# Editing a minibinder against macrophage migration inhibitory factor

The target is macrophage migration inhibitory factor from flowering plants (Mesangiospermae).

Target sequence: MPCLTLSTNVNLEGVDTSAVLAEATRVVADVIDKPQNVCLYVMVVLKGSVPICFGGTQQPAAYGELVSIGGLDPVTNKKISAGIATILSKNLSIPKSRFFLLFFDTKANPAQELAHCLHALHQE

Starting binder sequence: MERLTEEELEAMAIAKALVRASRSPDVIVSVSFFTPPDPDDEDDLYIVNIEARRDPSGEARIVDVDRSRLN

Modelled complex:
């Protein structure tokens, strides 16, 4: 079950977030090998007004995390990244060069494993 | 020959660190980002994807660095 979380420092007030969520779901579902079934099991979370510094500046930016039990490879990752970047550029005016997307592909508890890895990275 | 940008080197370090922190031997961590070869033309972008995983010995390794023209 793929779960895409998108965090941005852009304020979502006045944004058609239902459209953003639907477009992002479709991008993920269309790229993964089982698009009809995956569409029913894709989760997208959108968080606005999150403090973000990227490249030393707090200009509009976004950070994404996609966790999945299988189904990710370099070709799908690039297609997902390009599709999501286009959605964020069109709807939130976030430059594509200020978006990065992290992919976790594992067979066991990908969401719990992601949280553990991010915590351990901060302890280093 | 690969000429790695500062951004690519940082992404590689992050991806490897996340693989090292993982308790799962089968985790694959990738980082994707966009870079304009001309900073004045944000519509002409490369997409970069960096992938890391554990090798058979258990060490975290970068297994792919891919740059593609977005257009």
């Amino acid at each position: 079950m793929p779960c895409l979380t998108l965090s941005t420092n852009v304020n979502l007030e006045g944004v058609d977030t239902s459209a953003v969520l639907a477009e992002a779901t479709r991008v993920v579902a269309d790229v993964i090998d089982k698009p009809q079934n995956v569409c029913l099991y894709v989760m997208v979370v959108l968080k606005g007004s999150v403090p973000i510094c990227f490249g030393g500046t707090q200009q509009p930016a976004a950070y994404g995390e996609l966790v999945s039990i299988g189904g990710l490879d370099p070709v799908t990752n690039k297609k997902i990244s390009a599709g999501i970047a286009t959605i964020l550029s069109k709807n939130l005016s976030i430059p594509k060069s200020r978006f990065f997307l992290l992919f976790f592909d594992t067979k066991a508890n990908p969401a719990q494993e992601l949280a553990h890895c991010l915590h351990a990275l901060h302890q280093e | 020959m690969e000429r790695l940008t500062e951004e690519e080197l940082e992404a590689m370090a992050i991806a490897k660190a996340l693989v090292r922190a993982s308790r799962s031997p089968d985790v694959i961590v990738s980082v994707s980002f966009f870079t304009p070869p001309d900073p004045d033309d944000e519509d002409d972008l490369y997409i970069v994807n960096i992938e890391a995983r554990r090798d058979p010995s258990g060490e975290a390794r970068i297994v792919d660095v891919d740059r593609s023209r977005l257009n």

Nothing here is measured: the structures are computed, and each outcome comes from comparing predicted interfaces.

1. What happens when binder Phe34 in strand 1 goes to Val and Asp66 in strand 3 goes to Leu? The variant ranks lower than the starting design, which remains the baseline. Phe34 lies against target Ser81, Ala82, Ala85, Lys96 and Phe99, while Asp66 forms a salt bridge with target Lys78. The variant cannot be placed reliably, but valine probably covers less of that patch and leucine cannot pair with a charge. Either edit could be responsible.

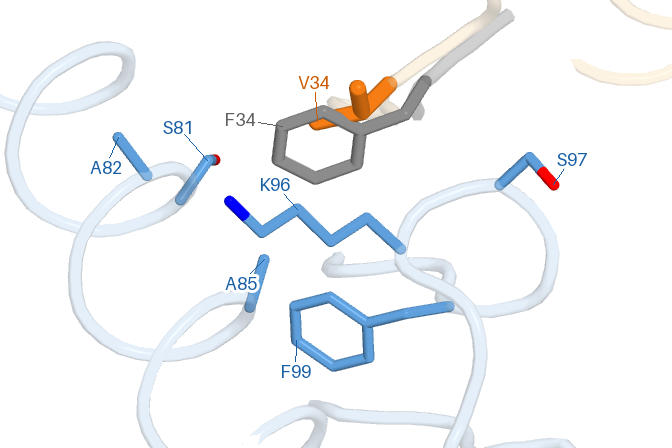
Phe34 to Val beside target Ser81, Ala82, Ala85, Lys96 and Phe99, with the old side chain gray, the new one orange and the target's residues blue. Here and below, any dashes link polar atoms that lie close in one sampled model; a bond that most other predictions lack is treated as absent in the text.

2. How does the binder fare with Glu51 to Ile in strand 2? It is predicted to bind worse. Glu51 only grazes target Pro74, and the variant's position on the target is uncertain. So slight a contact does not explain the result.

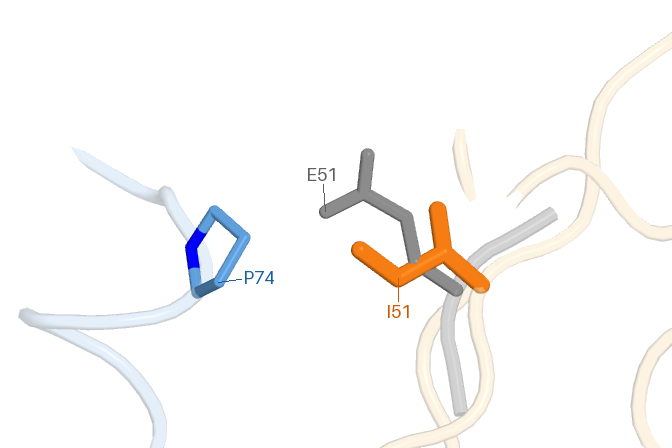
Glu51 to Ile, near target Pro74.

3. What follows from Leu18 to Phe in helix 1, together with Asp66 to Leu? This pair underperforms in silico. Binder Leu18 nestles among target Leu102, Phe104, Cys117, Leu118 and Leu121, and no dependable complex shows where the new ring would go. Both variants with Leu66 give up the salt bridge to target Lys78, making that a plausible shared cause, though neither isolates it.

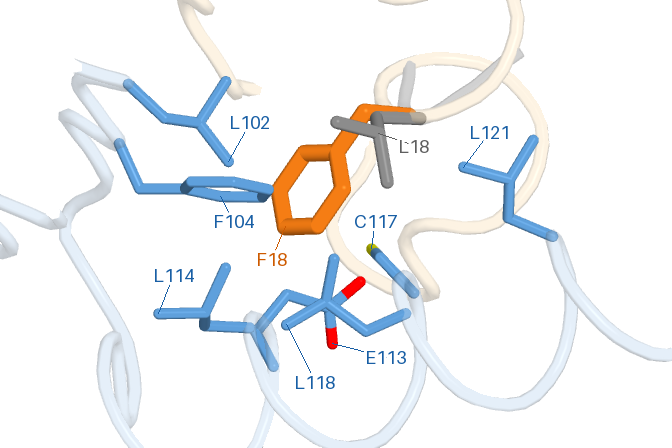
Leu18 to Phe, overlaid on the earlier design's pose, with target Leu102, Phe104, Cys117, Leu118 and Leu121.

4. Where does Ser32 to Val, in strand 1, leave the design? It ranks far higher and becomes the baseline. Ser32 hydrogen-bonds to target Ser81. Valine trades that bond for packing against target Asn77, Ser81 and Phe103, and keeps the backbone hydrogen bond to target Leu101. A branched, nonpolar side chain suits a strand and probably fills this space better. Elsewhere, binder Asn49 gains contacts with target Pro74 and Asn77, and binder Asp66 adds a backbone hydrogen bond to target Lys78, while helix 1 loses contacts with target His116, Cys117 and Leu118.

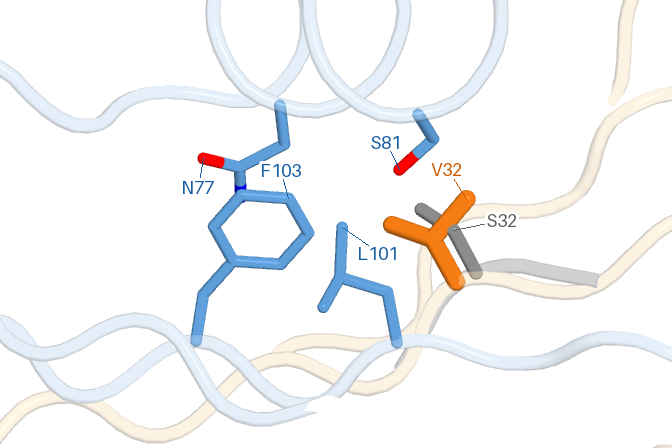
Ser32 to Val, among target Asn77, Ser81, Leu101 and Phe103.

5. What is the effect of Phe34 to Tyr combined with the loop edit Glu42 to Ile? The variant is expected to be a much weaker binder. In the baseline, Phe34 covers the patch around target Ala85 and Phe99, and Glu42 hydrogen-bonds to target Ser97. Tyrosine's hydroxyl may fit poorly, and isoleucine's side chain cannot make that bond. With no trustworthy placement for the variant, both explanations are tentative.

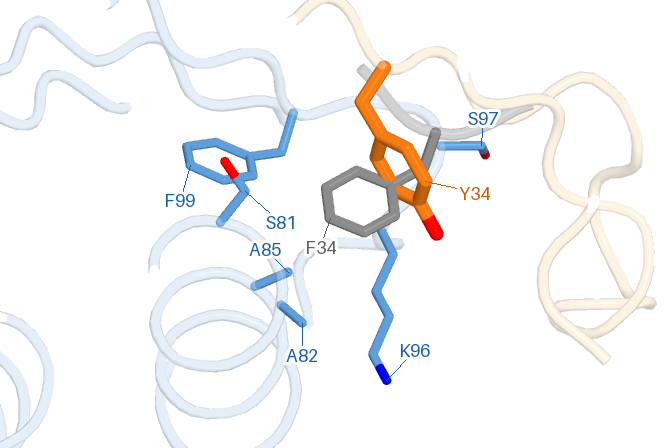
Phe34 to Tyr, overlaid on the earlier design's pose, with target Ser81, Ala85, Lys96, Ser97 and Phe99.

6. How do Val27 to Leu, in the loop before strand 1, and Ile47 to Val, in strand 2, compare with the baseline? They rank about level with it and are not kept. Binder Val27 only brushes target Asp105 and Thr106, whereas the longer leucine rests on target Phe104 and Thr106. Position 47 touches target Lys78 with either side chain. The edits may each be neutral, or they may cancel.

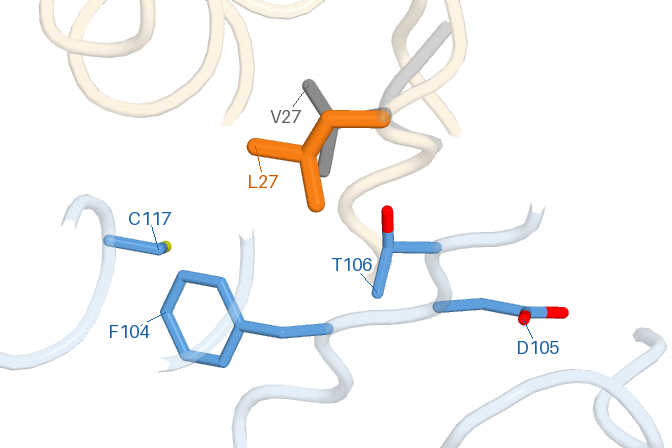
Val27 to Leu, beside target Phe104, Asp105 and Thr106.

7. What comes of Ile47 to Glu along with Asp64 to Phe in strand 3? Predicted binding is worse. Glu47 still lies against target Lys78 and adds a hydrogen bond to target Ser81, while Phe64 settles on target Pro74, which Asp64 hardly reaches. However, binder Leu18, Val31 and Val32 lose their respective contacts with target Phe104, Leu102 and Asn77. These losses may outweigh the gains, which include renewed contacts from helix 1.

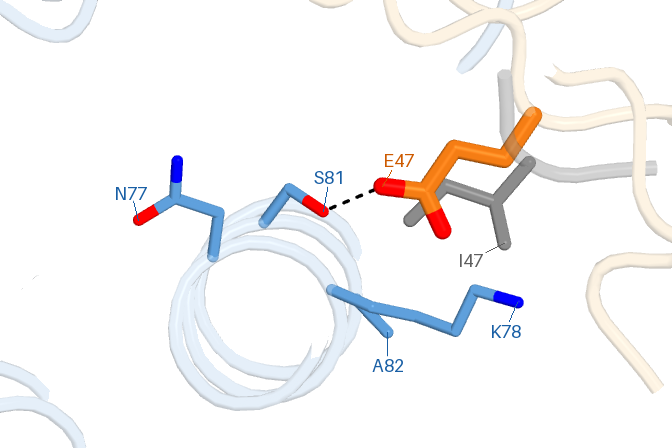
Ile47 to Glu, with target Asn77, Lys78, Ser81 and Ala82.

8. What does Val27 to Asn do on its own? The design ranks lower. Asparagine turns a marginal contact with target Thr106 into packing and a hydrogen bond, and binder Leu4 and Leu9 now reach target Phe54. Binder Leu18, though, loses its contact with target Phe104. A polar group may be a poor neighbor for that aromatic ring, even when it finds a bonding partner.

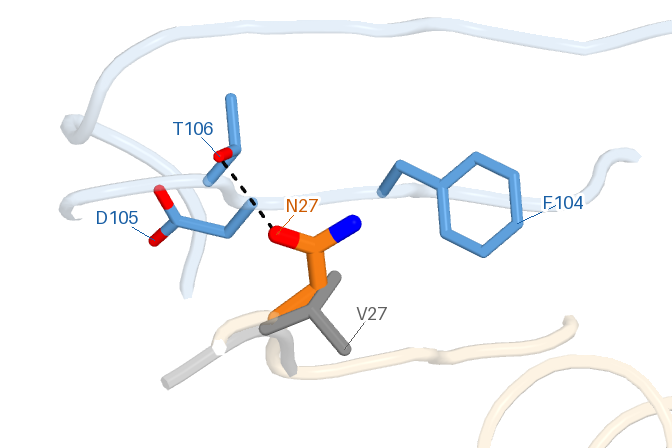
Val27 to Asn, next to target Phe104, Asp105 and Thr106.

9. How does a variant with Ile28 to His in strand 1 and Asp66 to Tyr perform? It underperforms the baseline in silico. His28 keeps the backbone hydrogen bond to target Asp105 but lacks isoleucine's packing against target Lys107. Tyr66 leans on target Pro74, giving up the salt bridge, backbone hydrogen bond and packing that Asp66 has with target Lys78. This again suggests that the charge pair matters, although His28 may share the blame.

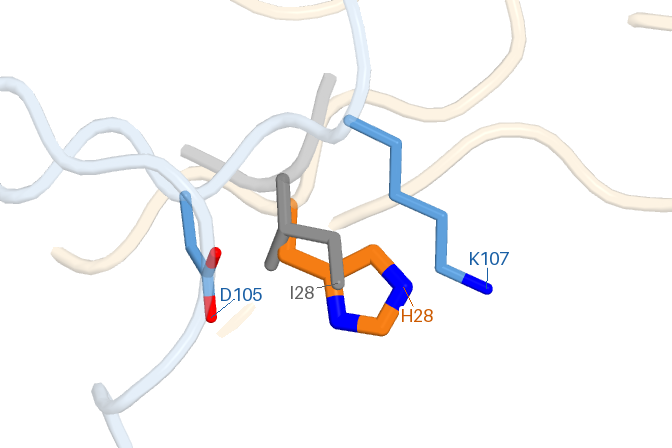
Ile28 to His, with target Asp105 and Lys107.

10. What if two neighbors in strand 1 change together, Phe33 to Trp and Phe34 to Leu? The variant is predicted to bind far worse. Binder Phe33 merely skims target Phe99 and Phe100, while Phe34 is broadly engaged. The new contacts cannot be read with confidence. Tryptophan may be too bulky, or leucine may be a poor substitute for a flat ring.

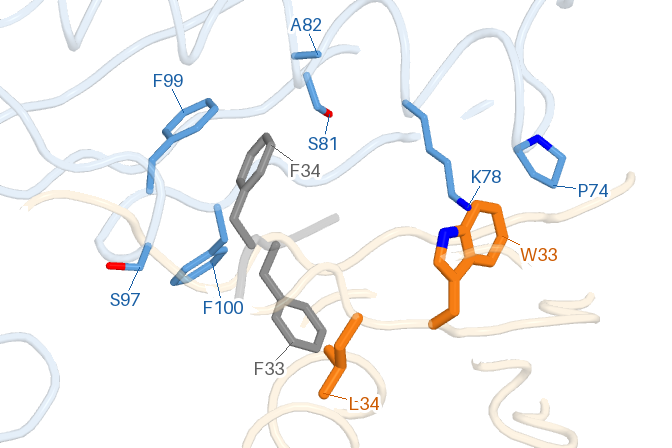
Phe33 to Trp and Phe34 to Leu, overlaid on the earlier design's pose, with target Ser81, Ala82, Phe99 and Phe100.

11. Where does the loop edit Asp26 to Arg, paired with Phe34 to Tyr, rank? It ranks far lower than the baseline. Binder position 26 stays at the fringe, near target Asp105. Tyr34 retains contact with target Ala85 and Lys96 but loses Ser81, Ala82 and Phe99. Both variants with Tyr34 fall steeply, which suggests that the hydroxyl unseats the ring, though each carries a second edit.

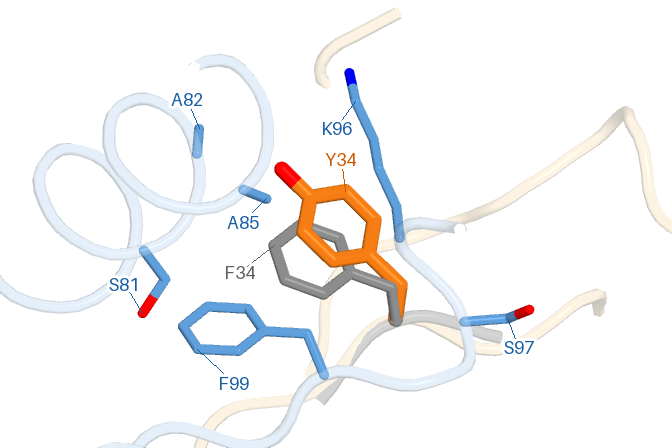
Phe34 to Tyr, facing target Ser81, Ala82, Ala85, Lys96 and Phe99.

12. What results from Leu18 to Ile with Ile28 to Trp? A weaker binder is expected. Ile18 keeps target Leu102 and Phe104 and adds Cys117. Trp28 preserves its backbone bond but rests against target Asp105 in place of Lys107. Binder Ser22 and Arg23 gain hydrogen bonds to target Glu113, yet binder Val31 loses target Leu102, and binder Asn49 loses target Pro74 and Asn77. The outlying gains seem not to repay these more central losses.

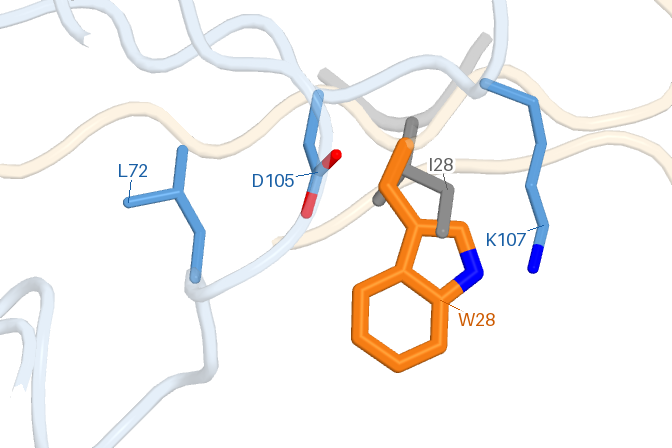
Ile28 to Trp, near target Leu72, Asp105 and Lys107.

13. How does the design respond to Val32 to Met and, in strand 2, Asn49 to Gln? It underperforms by a wide margin in silico. Met32 keeps valine's contacts and also reaches target Lys78 and Leu101. Gln49 bonds to the backbone of target Pro74 but loses asparagine's hydrogen bond to target Asn77 and its packing against Lys78. Binder Asp66 also loses its packing and backbone bond with that lysine. The two longer side chains may crowd the target helix.

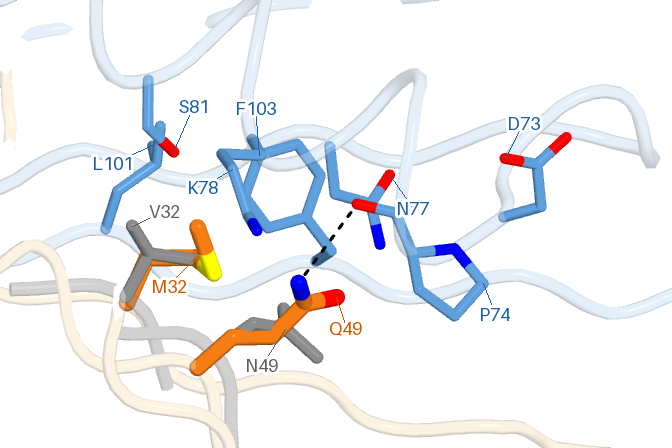
Val32 to Met and Asn49 to Gln, among target Pro74, Asn77, Lys78, Ser81, Leu101 and Phe103.

14. What happens with Leu18 to Tyr and Val27 to Leu together? This variant is predicted to bind better, and both edits enter the baseline. Tyr18 lies on target Leu102 and Phe104, as Leu18 does. Leu27 replaces valine's glancing contacts with packing against target Phe104 and Thr106, and binder Asp26 now meets target Lys107. The two larger side chains may cover Phe104 more fully. Leu27 brings no net gain in variant 6, which points toward Tyr18 or the combination, but neither edit is tested alone.

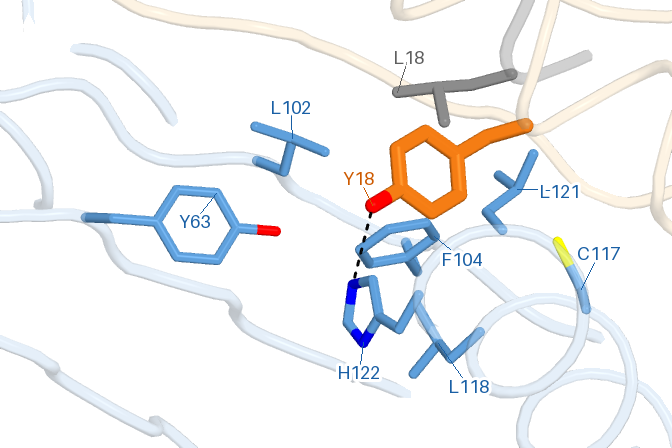
Leu18 to Tyr, with target residues including Tyr63, Leu102, Phe104 and Cys117.

15. What do the loop edit Pro37 to Ala and the strand 2 edit Glu51 to Ser bring? The variant outperforms the baseline in silico and replaces it. Position 37 has no lasting target contact before or after, and Ser51 drops glutamate's faint touch on target Pro74. Elsewhere, binder Ser30 gains packing with target Phe103 and binder Asp64 with target Pro74, while binder Glu42 loses its bond to target Ser97. The edited residues' own contacts do not explain the gain, which may be indirect.

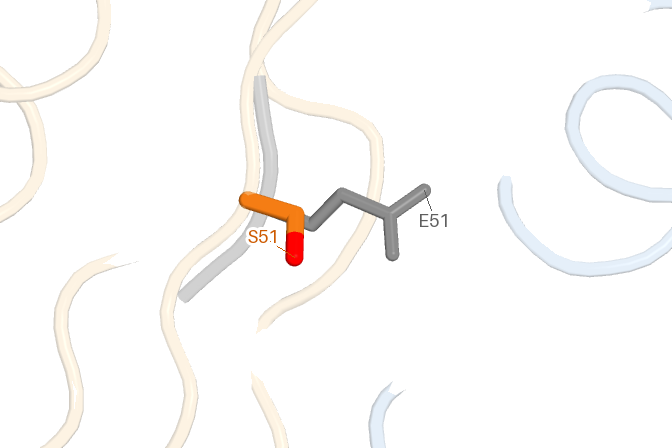
Glu51 to Ser, with the old binder overlaid on the new pose and no target residue close enough to draw.

16. Does Leu70 to Ala, in the binder's C-terminal loop, change the ranking? It stays about the same, and the baseline keeps Leu70. Leucine just reaches target Ala82 and Lys96, whereas alanine makes no consistent contact. The binder shifts, and its Phe34 loses target Ala82 and Phe99. The contacts leave unclear why that carries no evident cost.

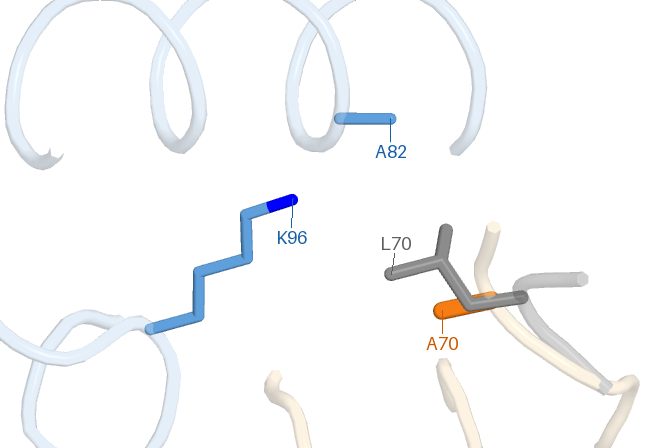
Leu70 to Ala, near target Ala82 and Lys96.

17. How does the binder do with Leu27 to Gly and Val32 to Ser? It is expected to be a far weaker binder, so the baseline stands. Gly27 has no side chain to lay on target Phe104 and Thr106. Ser32 keeps the backbone bond to target Leu101 and a contact with Phe103, but no longer packs against Asn77 or Ser81. The drop agrees with variant 4, although the flexible glycine may contribute too.

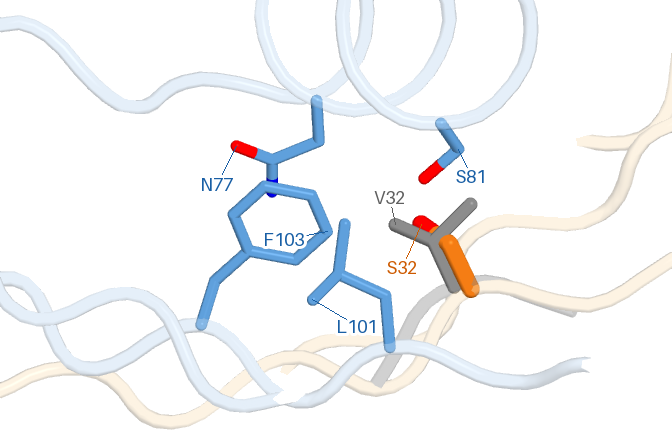
Val32 to Ser, among target Asn77, Ser81, Leu101 and Phe103.

The best design overall is variant 15, which carries Leu18 to Tyr, Val27 to Leu, Ser32 to Val, Pro37 to Ala and Glu51 to Ser. It ranks far higher than the start, and its interface is predicted with confidence.

Final binder sequence: MERLTEEELEAMAIAKAYVRASRSPDLIVSVVFFTPADPDDEDDLYIVNISARRDPSGEARIVDVDRSRLN

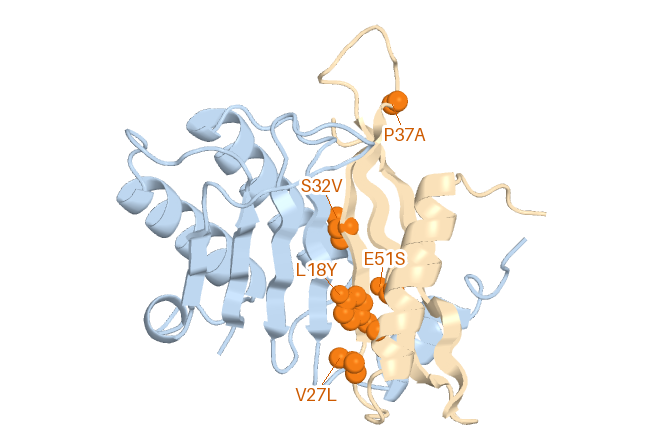
The whole final complex, with the target pale blue, the binder pale orange and the side chains that differ from the start as orange spheres.

Against this target, the predictions favor a binder that pairs strand to strand, with the backbones of binder residues 28, 30 and 32 bonded to target Asp105, Phe103 and Leu101. The clearest side-chain preference is for compact, nonpolar valine at position 32, facing target Asn77, Ser81 and Phe103. Paired edits also support phenylalanine at 34 for the patch around target Ala85 and Phe99, and tyrosine at 18 with leucine at 27 around target Phe104. Along the target helix, the favored design keeps short polar partners: binder Ser30 and Asn49 bond to target Asn77, while binder Asp66 and Ser68 engage target Lys78.

The predictions disfavor serine at binder position 32, asparagine at 27 and isoleucine at 51, as well as lengthening 32 and 49 together. Every variant that replaces binder Ile28, Phe34 or Asp66 also ranks lower, though always with a second edit present. Added contacts alone are a poor guide, and the predictions generally favor edits that leave the packing along strand 1 and the bonds to target Asn77 and Lys78 intact.